# An antibody Fv against a fungal DUF1748 protein, one substitution at a time

We begin with an antibody Fv whose heavy and light chains sit along a helical stretch of our target, a DUF1748-domain-containing protein from fungi.

The starting design: VH: QITLKESGPTLVKPTQTLTLTCTVSGFPLAGYAFHWIRQPPGKALEWLGVIEIRGSTNYNAAFMSRLTITKDNSKNQVVLTMNNMDPVDTATYYCARELPFLPYAGYWGQGTLVTVSS VL: DIQMTQSPSSLSASVGDRVTITCKASQDIYIDLAWYQQKPGKAPKLLIYDATTRFTGVPDRFSGSGYGTDFTFTISSLQPEDIATYFCQQVFSDQPTFGQGTKLEIK

The target: MLGKVAHIGFDVILLSGFLAGVKRSTGITPNLESIENKDVKYYSQKYLDLGERAFDWSVAYLGSSEYFTRK

Backbone model:
Amino acid sequence: MLGKVAHIGFDVILLSGFLAGVKRSTGITPNLESIENKDVKYYSQKYLDLGERAFDWSVAYLGSSEYFTRK
Amino acid sequence: QITLKESGPTLVKPTQTLTLTCTVSGFPLAGYAFHWIRQPPGKALEWLGVIEIRGSTNYNAAFMSRLTITKDNSKNQVVLTMNNMDPVDTATYYCARELPFLPYAGYWGQGTLVTVSS
Amino acid sequence: DIQMTQSPSSLSASVGDRVTITCKASQDIYIDLAWYQQKPGKAPKLLIYDATTRFTGVPDRFSGSGYGTDFTFTISSLQPEDIATYFCQQVFSDQPTFGQGTKLEIK
Repeated sequence: MLGKVAHIGFDVILLSGFLAGVKRSTGITPNLESIENKDVKYYSQKYLDLGERAFDWSVAYLGSSEYFTRK
Repeated sequence: QITLKESGPTLVKPTQTLTLTCTVSGFPLAGYAFHWIRQPPGKALEWLGVIEIRGSTNYNAAFMSRLTITKDNSKNQVVLTMNNMDPVDTATYYCARELPFLPYAGYWGQGTLVTVSS
Repeated sequence: DIQMTQSPSSLSASVGDRVTITCKASQDIYIDLAWYQQKPGKAPKLLIYDATTRFTGVPDRFSGSGYGTDFTFTISSLQPEDIATYFCQQVFSDQPTFGQGTKLEIK
């Protein structure tokens, strides 16, 4: 039961990082301007920001690893 | 142990360029964003700018024409350059590291007082 | 720029008192606010972030509350080592700004 909560939390972070990668490679990102409720828009932006930060951290971490290379 | 330490000149003449170096240890510099913040004697803190994890920068609009922030991950250094110094720029200058994944300054250097006078 | 206005500018209190400092933003910043403690001659220390979350190692007598424009920082039972100046900071915009500070003294 506790493992389900941990998996859900991990998946949520992974999705945000994936969306960051999609935006960087294609320019496609969720359309937050269509959201009328300013609170929903605010928290949605915070979620996307988490993905961007996780992405940048991952690039910095992997870029210092001998097991990965730059093409 | 996370440490940050500012170093550079403590006295600068008007119109000269200030260069301050923040040397970090206890963590890999590459994984974090860094801020420069200053505090004139007896006054409030004033944000100067940030350098992000991947090297992009954002500066306080009031100072952006005079500021450059760089970082060298191989030297564990973040560098502030501020042109055309004036006596009103006399302040203690701090470097600070963000929290992981959040834009708050969680770890600060001890600061260095820079005096600008003839 | 988003202006952050603290009240009061200074205050004196006795050990054991409940101390409250307020911070008002010139526009809605949701919860994007931090509180810092700065002791004389020292660098600031982060106490509270995201308006209510205590940073690691911060005693639970320190707390924050608020949402939107009006924020409150509270010391539930003042200790002698809490003599400091306290600052709020917004990080909602890409131009973070600090409040002017509140100087706290012990009677």

Residues are numbered sequentially along each chain, without an antibody numbering scheme. Every structure and binding outcome here is a prediction about the interface, untested by experiment.

On the light chain, Asp28 and Asp32 of CDR-L1 form salt bridges with target Lys38 and Lys46, respectively, while light Tyr30, Asp32 and Phe92 gather around target Tyr42. In CDR-H3, heavy Glu98 pairs with target Arg53, and heavy Phe101 lies across target Leu50, Arg53, Ala54 and Trp57. Further along, heavy Ile53 and Arg54 of CDR-H2 meet target Asp56.

Each design makes one substitution in the running best and is compared with it. For now, that is our starting design.

## 1. Heavy Pro103Leu

Heavy Pro103Leu leaves predicted affinity about the same. The proline in CDR-H3 rests against target Arg53, and so does the leucine. Either nonpolar side chain seems able to supply that contact, and we keep the proline.

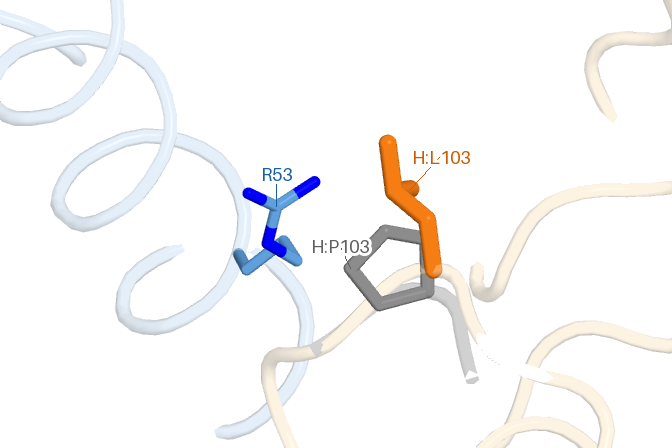
Heavy Pro103Leu beside target Arg53, with the old side chain in gray, the new one in orange and the target residue in blue. These views use one predicted model apiece and draw its polar contacts as dashes; only those that persist from model to model count as bonds in the text.

## 2. Light Thr52Ser

With light Thr52Ser, computed binding holds steady. This CDR-L2 substitution removes a methyl group and preserves the hydroxyl, but neither residue is in consistent contact with the target. Threonine stays.

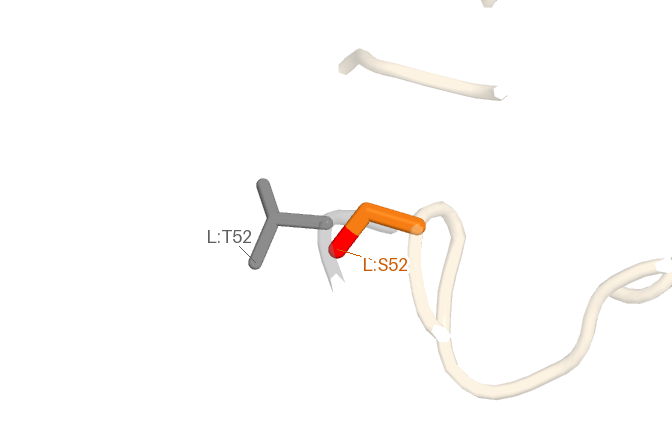
Light Thr52Ser, with no target residue near enough to be drawn.

## 3. Light Tyr30Val

The light Tyr30Val design is predicted to bind about as well as the running best. In CDR-L1, the tyrosine hydrogen-bonds to the backbone of target Lys38 and lies against target Asp39 and Tyr42. The smaller valine retains only the Tyr42 contact, but neighboring light Ile31 now meets that ring too, which may offset the loss. We continue with tyrosine.

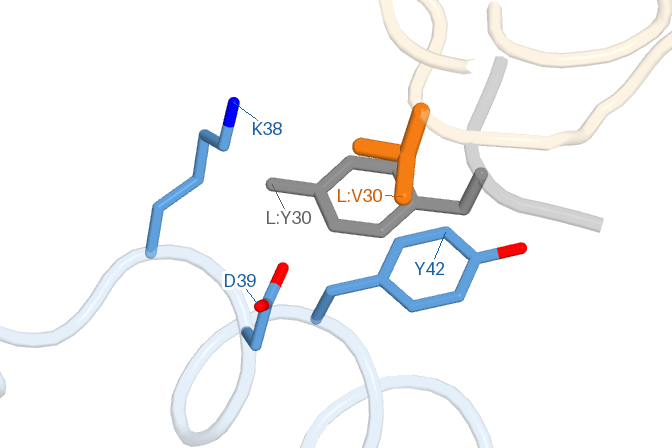
Light Tyr30Val with target Lys38, Asp39 and Tyr42.

## 4. Heavy Phe101Tyr

Heavy Phe101Tyr makes little difference to predicted binding. With its added hydroxyl, this CDR-H3 ring still covers target Leu50, Arg53 and Ala54, though it loses target Trp57. Either aromatic side chain appears to suit the patch, and phenylalanine remains.

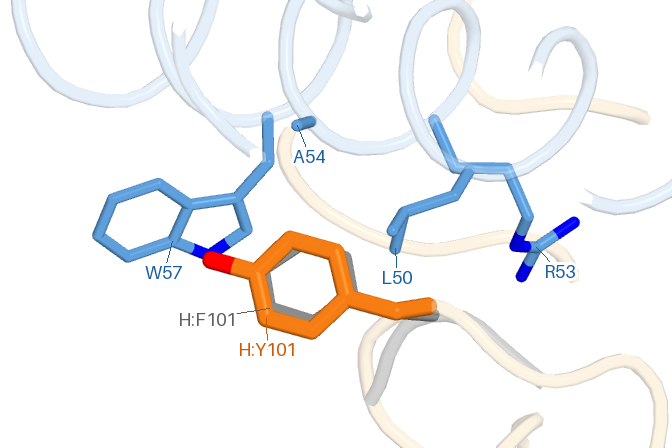
Heavy Phe101Tyr among target Leu50, Arg53, Ala54 and Trp57.

## 5. Light Tyr30Leu

Light Tyr30Leu is predicted to weaken binding greatly. The tyrosine engages target Lys38, Asp39 and Tyr42, but with leucine the Fv cannot be placed reliably, so we have no new contacts to compare. Remember that valine is tolerated here, so losing the ring cannot be the whole explanation. Leucine branches further from the backbone and might fit less well, but that is conjecture. We keep tyrosine.

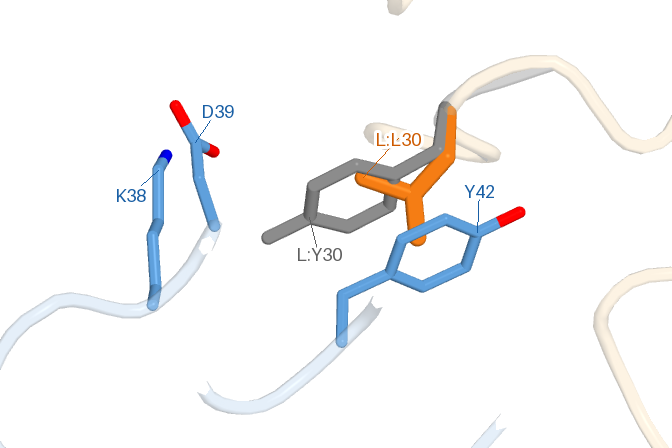
Light Tyr30Leu, laid onto the earlier design's pose, with target Lys38, Asp39 and Tyr42.

## 6. Heavy Ala33Asn

With heavy Ala33Asn, computed binding goes up. The alanine in CDR-H1 has no lasting contact with the target, whereas the longer, polar asparagine just reaches target Arg53. An amide is a plausible neighbor for arginine, but the contact is faint. Heavy Glu52 also comes near target Asp56, an ordinarily unfavorable meeting of negative charges, so the contacts do not really explain the gain. This design becomes the running best.

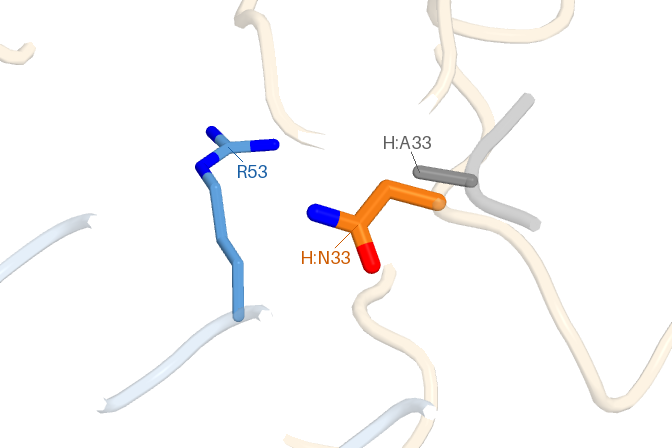
Heavy Ala33Asn near target Arg53.

## 7. Light Asp32Met

Next comes light Asp32Met, and predicted affinity is far lower. The aspartate sits against target Tyr42, hydrogen-bonds to it and forms a salt bridge with target Lys46. With methionine, no trustworthy arrangement of the complex emerges. An uncharged, largely nonpolar side chain cannot replace a carboxylate in those polar interactions, which is the likely reason. Aspartate stays.

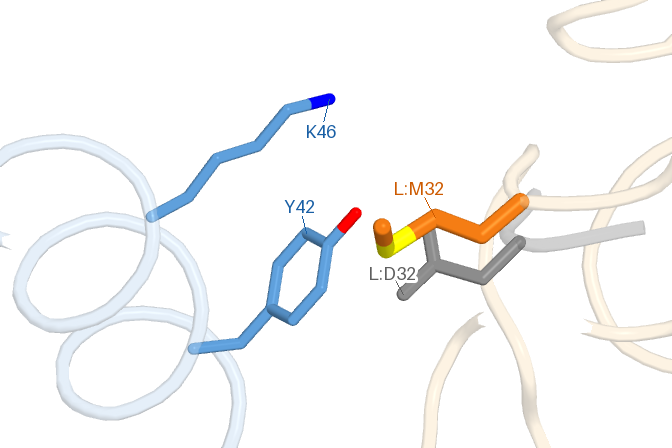
Light Asp32Met with target Tyr42 and Lys46.

## 8. Heavy Ile53Lys

Heavy Ile53Lys underperforms the running best in silico. The isoleucine in CDR-H2 touches target Asp56 and Trp57. Lysine keeps only Asp56 and, despite the opposite charges, forms no salt bridge with it. Elsewhere, heavy Glu52 is no longer near that aspartate, and heavy Phe101 loses target Ala54 and Trp57. Nonpolar packing around the tryptophan seems more valuable than a positive charge here, and we retain isoleucine.

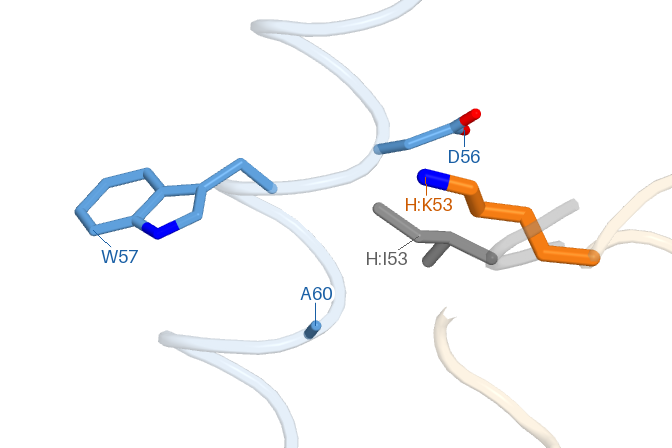
Heavy Ile53Lys with target Asp56, Trp57 and Ala60.

## 9. Heavy Arg54Leu

One position along, heavy Arg54Leu leaves computed binding essentially unchanged. The arginine leans on target Asp56 but also lies near the positive charge of target Arg24. Leucine removes that pairing of like charges, keeps Asp56 and adds target Val59. It sounds helpful, yet it brings no clear benefit, so perhaps the repulsion costs little. Arginine remains.

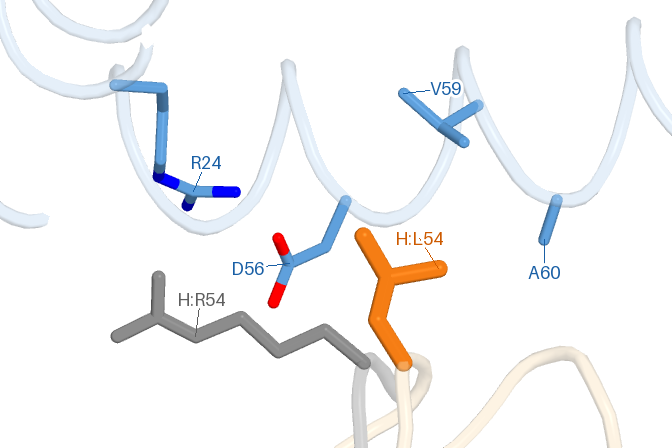
Heavy Arg54Leu with target Arg24, Asp56, Val59 and Ala60.

## 10. Heavy Leu102Ile

The heavy Leu102Ile design performs on a par with the running best in silico. Both isomers only graze target Arg53 from CDR-H3, so moving the branch point probably changes little at the interface. We stay with leucine.

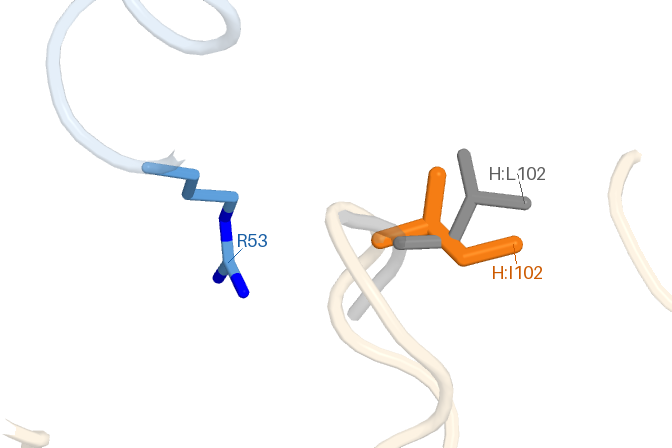
Heavy Leu102Ile near target Arg53.

## 11. Heavy Gly31Phe

Heavy Gly31Phe is predicted to strengthen binding. Glycine, which has no side chain, merely brushes target Trp57 and Ala60 from CDR-H1. Phenylalanine settles against both and extends to target Tyr61. These residues form an aromatic and nonpolar surface, and covering it with a hydrophobic ring probably accounts for the gain. Heavy Phe31 joins heavy Asn33 in the running best.

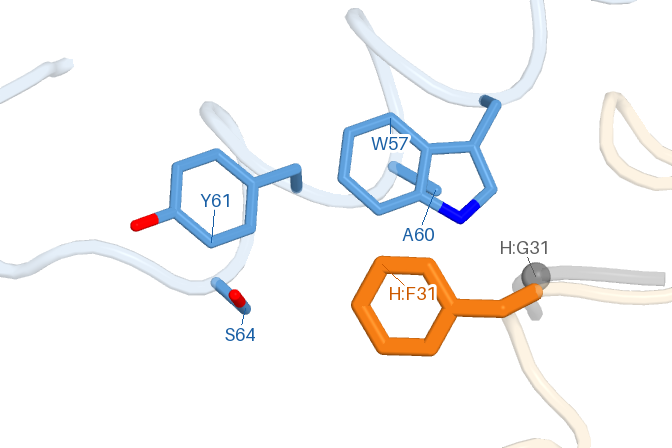
Heavy Gly31Phe with target Trp57, Ala60, Tyr61 and Ser64.

## 12. Heavy Pro103Tyr

For heavy Pro103Tyr, predicted affinity is much the same. In the current running best, the proline makes only glancing contact with target Arg53. Tyrosine reaches target Asp49 as well, but both contacts are marginal, so the larger ring apparently adds little useful packing. Proline stays.

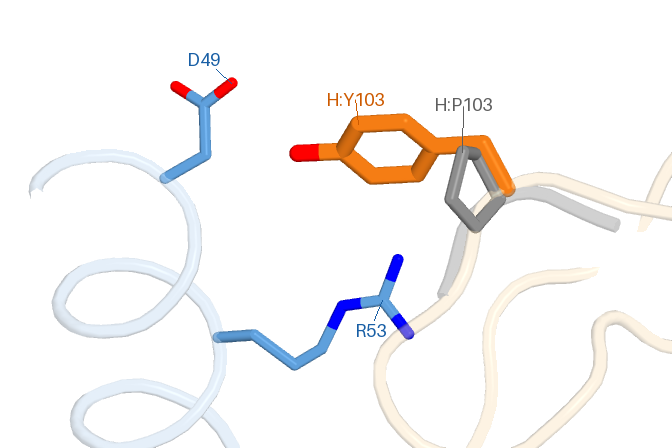
Heavy Pro103Tyr near target Asp49 and Arg53.

## 13. Heavy Arg54His

Heavy Arg54His has no appreciable effect on computed binding. Histidine touches target Arg24 without arginine's pairing of like charges, and it adds a hydrogen bond to the existing contact with target Asp56. Across the interface, light Tyr30 gains a hydrogen bond to target Asp39. Such bonds compete with water, which may be why they yield no net gain here. We keep arginine.

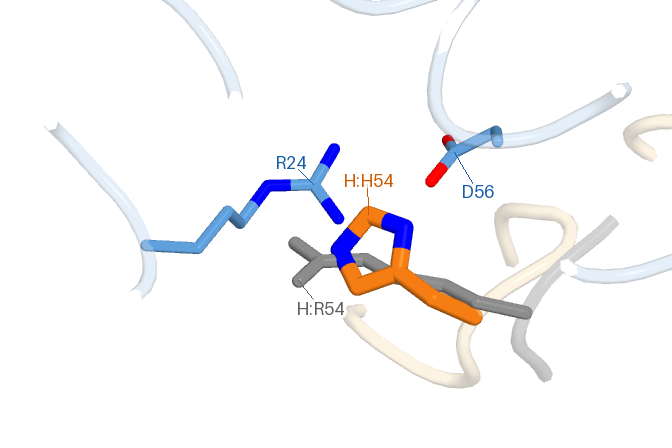
Heavy Arg54His with target Arg24 and Asp56.

## 14. Heavy Pro100Leu

The heavy Pro100Leu design is predicted to bind better. This CDR-H3 proline makes no sustained contact with the target, while leucine reaches target Trp57, joining heavy Phe31, Ile53 and Phe101 around it. Fuller burial of the indole ring is the likely explanation, although releasing proline's backbone constraint could also contribute. We carry heavy Leu100 forward in the running best.

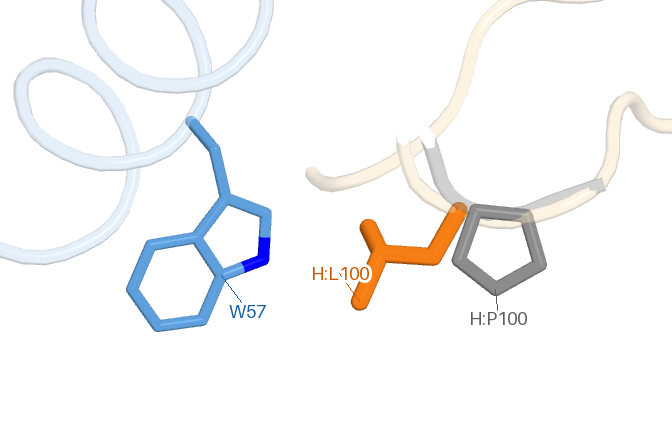
Heavy Pro100Leu beside target Trp57.

## 15. Heavy Arg54Tyr

With heavy Arg54Tyr, computed binding goes down sharply. Tyrosine avoids the like charge near target Arg24, but it gives up target Asp56 and lies against target Val59. The changes also spread: heavy Ile53 and Leu100 both lose target Trp57, and heavy Phe101 loses target Leu50. A new hydrogen bond from light Tyr30 to target Asp39 does not make up for them.

Since leucine and histidine are tolerated in earlier designs, losing the positive charge is an unlikely cause. More plausibly, tyrosine's long, rigid side chain shifts the heavy chain's fit on the nonpolar patch. Arginine stays.

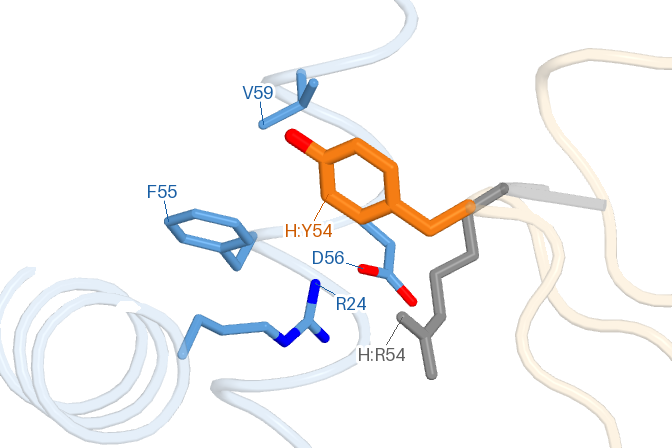
Heavy Arg54Tyr with target Arg24, Phe55, Asp56 and Val59.

## 16. Light Asp94Thr

Light Asp94Thr leaves predicted binding about level. It removes a negative charge from CDR-L3, but neither side chain engages the target in any steady way. The running best is unchanged.

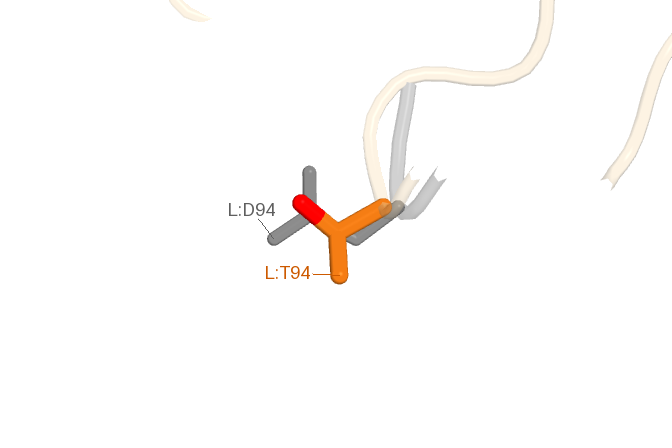
Light Asp94Thr, with no target residue close enough to show.

## 17. Heavy Pro103Trp

The heavy Pro103Trp design is predicted to bind worse. Where proline only skims target Arg53, tryptophan presses against both Arg53 and target Asp49, and light Tyr30 gains a hydrogen bond to the backbone of target Lys38. However, heavy Leu100 loses target Trp57. The bulky indole may rearrange CDR-H3 at the expense of a more useful contact. The neutral results for leucine and tyrosine come from designs without heavy Leu100, so size and context could both matter. We keep proline.

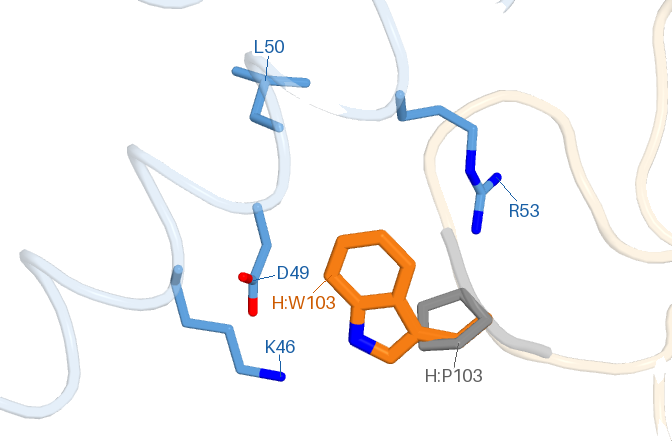
Heavy Pro103Trp with target Lys46, Asp49, Leu50 and Arg53.

## The overall best design

The best design in the series carries heavy Gly31Phe/Ala33Asn/Pro100Leu, with the light chain unchanged. Its predicted affinity is far higher than that of the starting design, and its interface is modelled with confidence.

Its sequence: VH: QITLKESGPTLVKPTQTLTLTCTVSGFPLAFYNFHWIRQPPGKALEWLGVIEIRGSTNYNAAFMSRLTITKDNSKNQVVLTMNNMDPVDTATYYCARELLFLPYAGYWGQGTLVTVSS VL: DIQMTQSPSSLSASVGDRVTITCKASQDIYIDLAWYQQKPGKAPKLLIYDATTRFTGVPDRFSGSGYGTDFTFTISSLQPEDIATYFCQQVFSDQPTFGQGTKLEIK

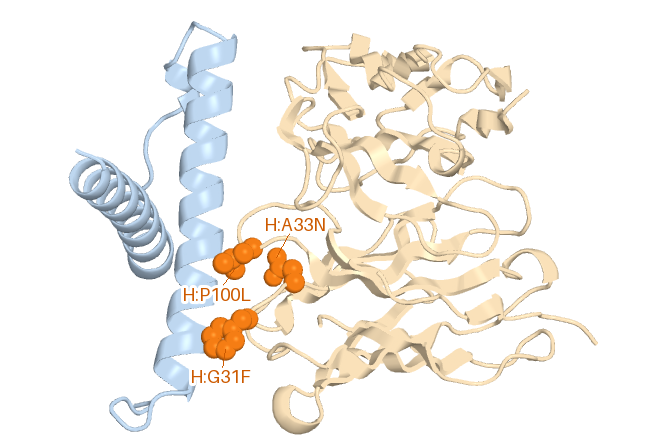
The whole final complex, with the target in pale blue, the binder in pale orange and the side chains of heavy Gly31Phe/Ala33Asn/Pro100Leu as orange spheres.

## What this target wants from a binder

On the heavy chain, the predictions favor hydrophobic side chains around target Trp57. Heavy Phe31 extends that cover to target Ala60 and Tyr61, heavy Ile53 and Leu100 supply aliphatic packing, and an aromatic ring at heavy 101 spans target Leu50, Arg53 and Ala54. Acidic heavy Glu98 pairs with target Arg53. Asparagine is favored over alanine at heavy 33, for reasons that remain unclear.

On the light chain, the modelled interface sets acids against lysines: light Asp28 with target Lys38, and light Asp32 and Asp50 with target Lys46. Light Tyr30, Ile31, Asp32 and Phe92 surround target Tyr42, and light Tyr67, in the framework, hydrogen-bonds to target Asp39. Of these light positions, only 30 and 32 are probed by substitution.

The predictions argue against methionine at light 32, leucine at light 30, lysine at heavy 53, tyrosine at heavy 54 and tryptophan at heavy 103. They accept arginine, leucine or histidine at heavy 54, all of which stay in contact with target Asp56. Above all, they favor added bulk where it meets the nonpolar surface around target Trp57 and leaves the existing packing there intact.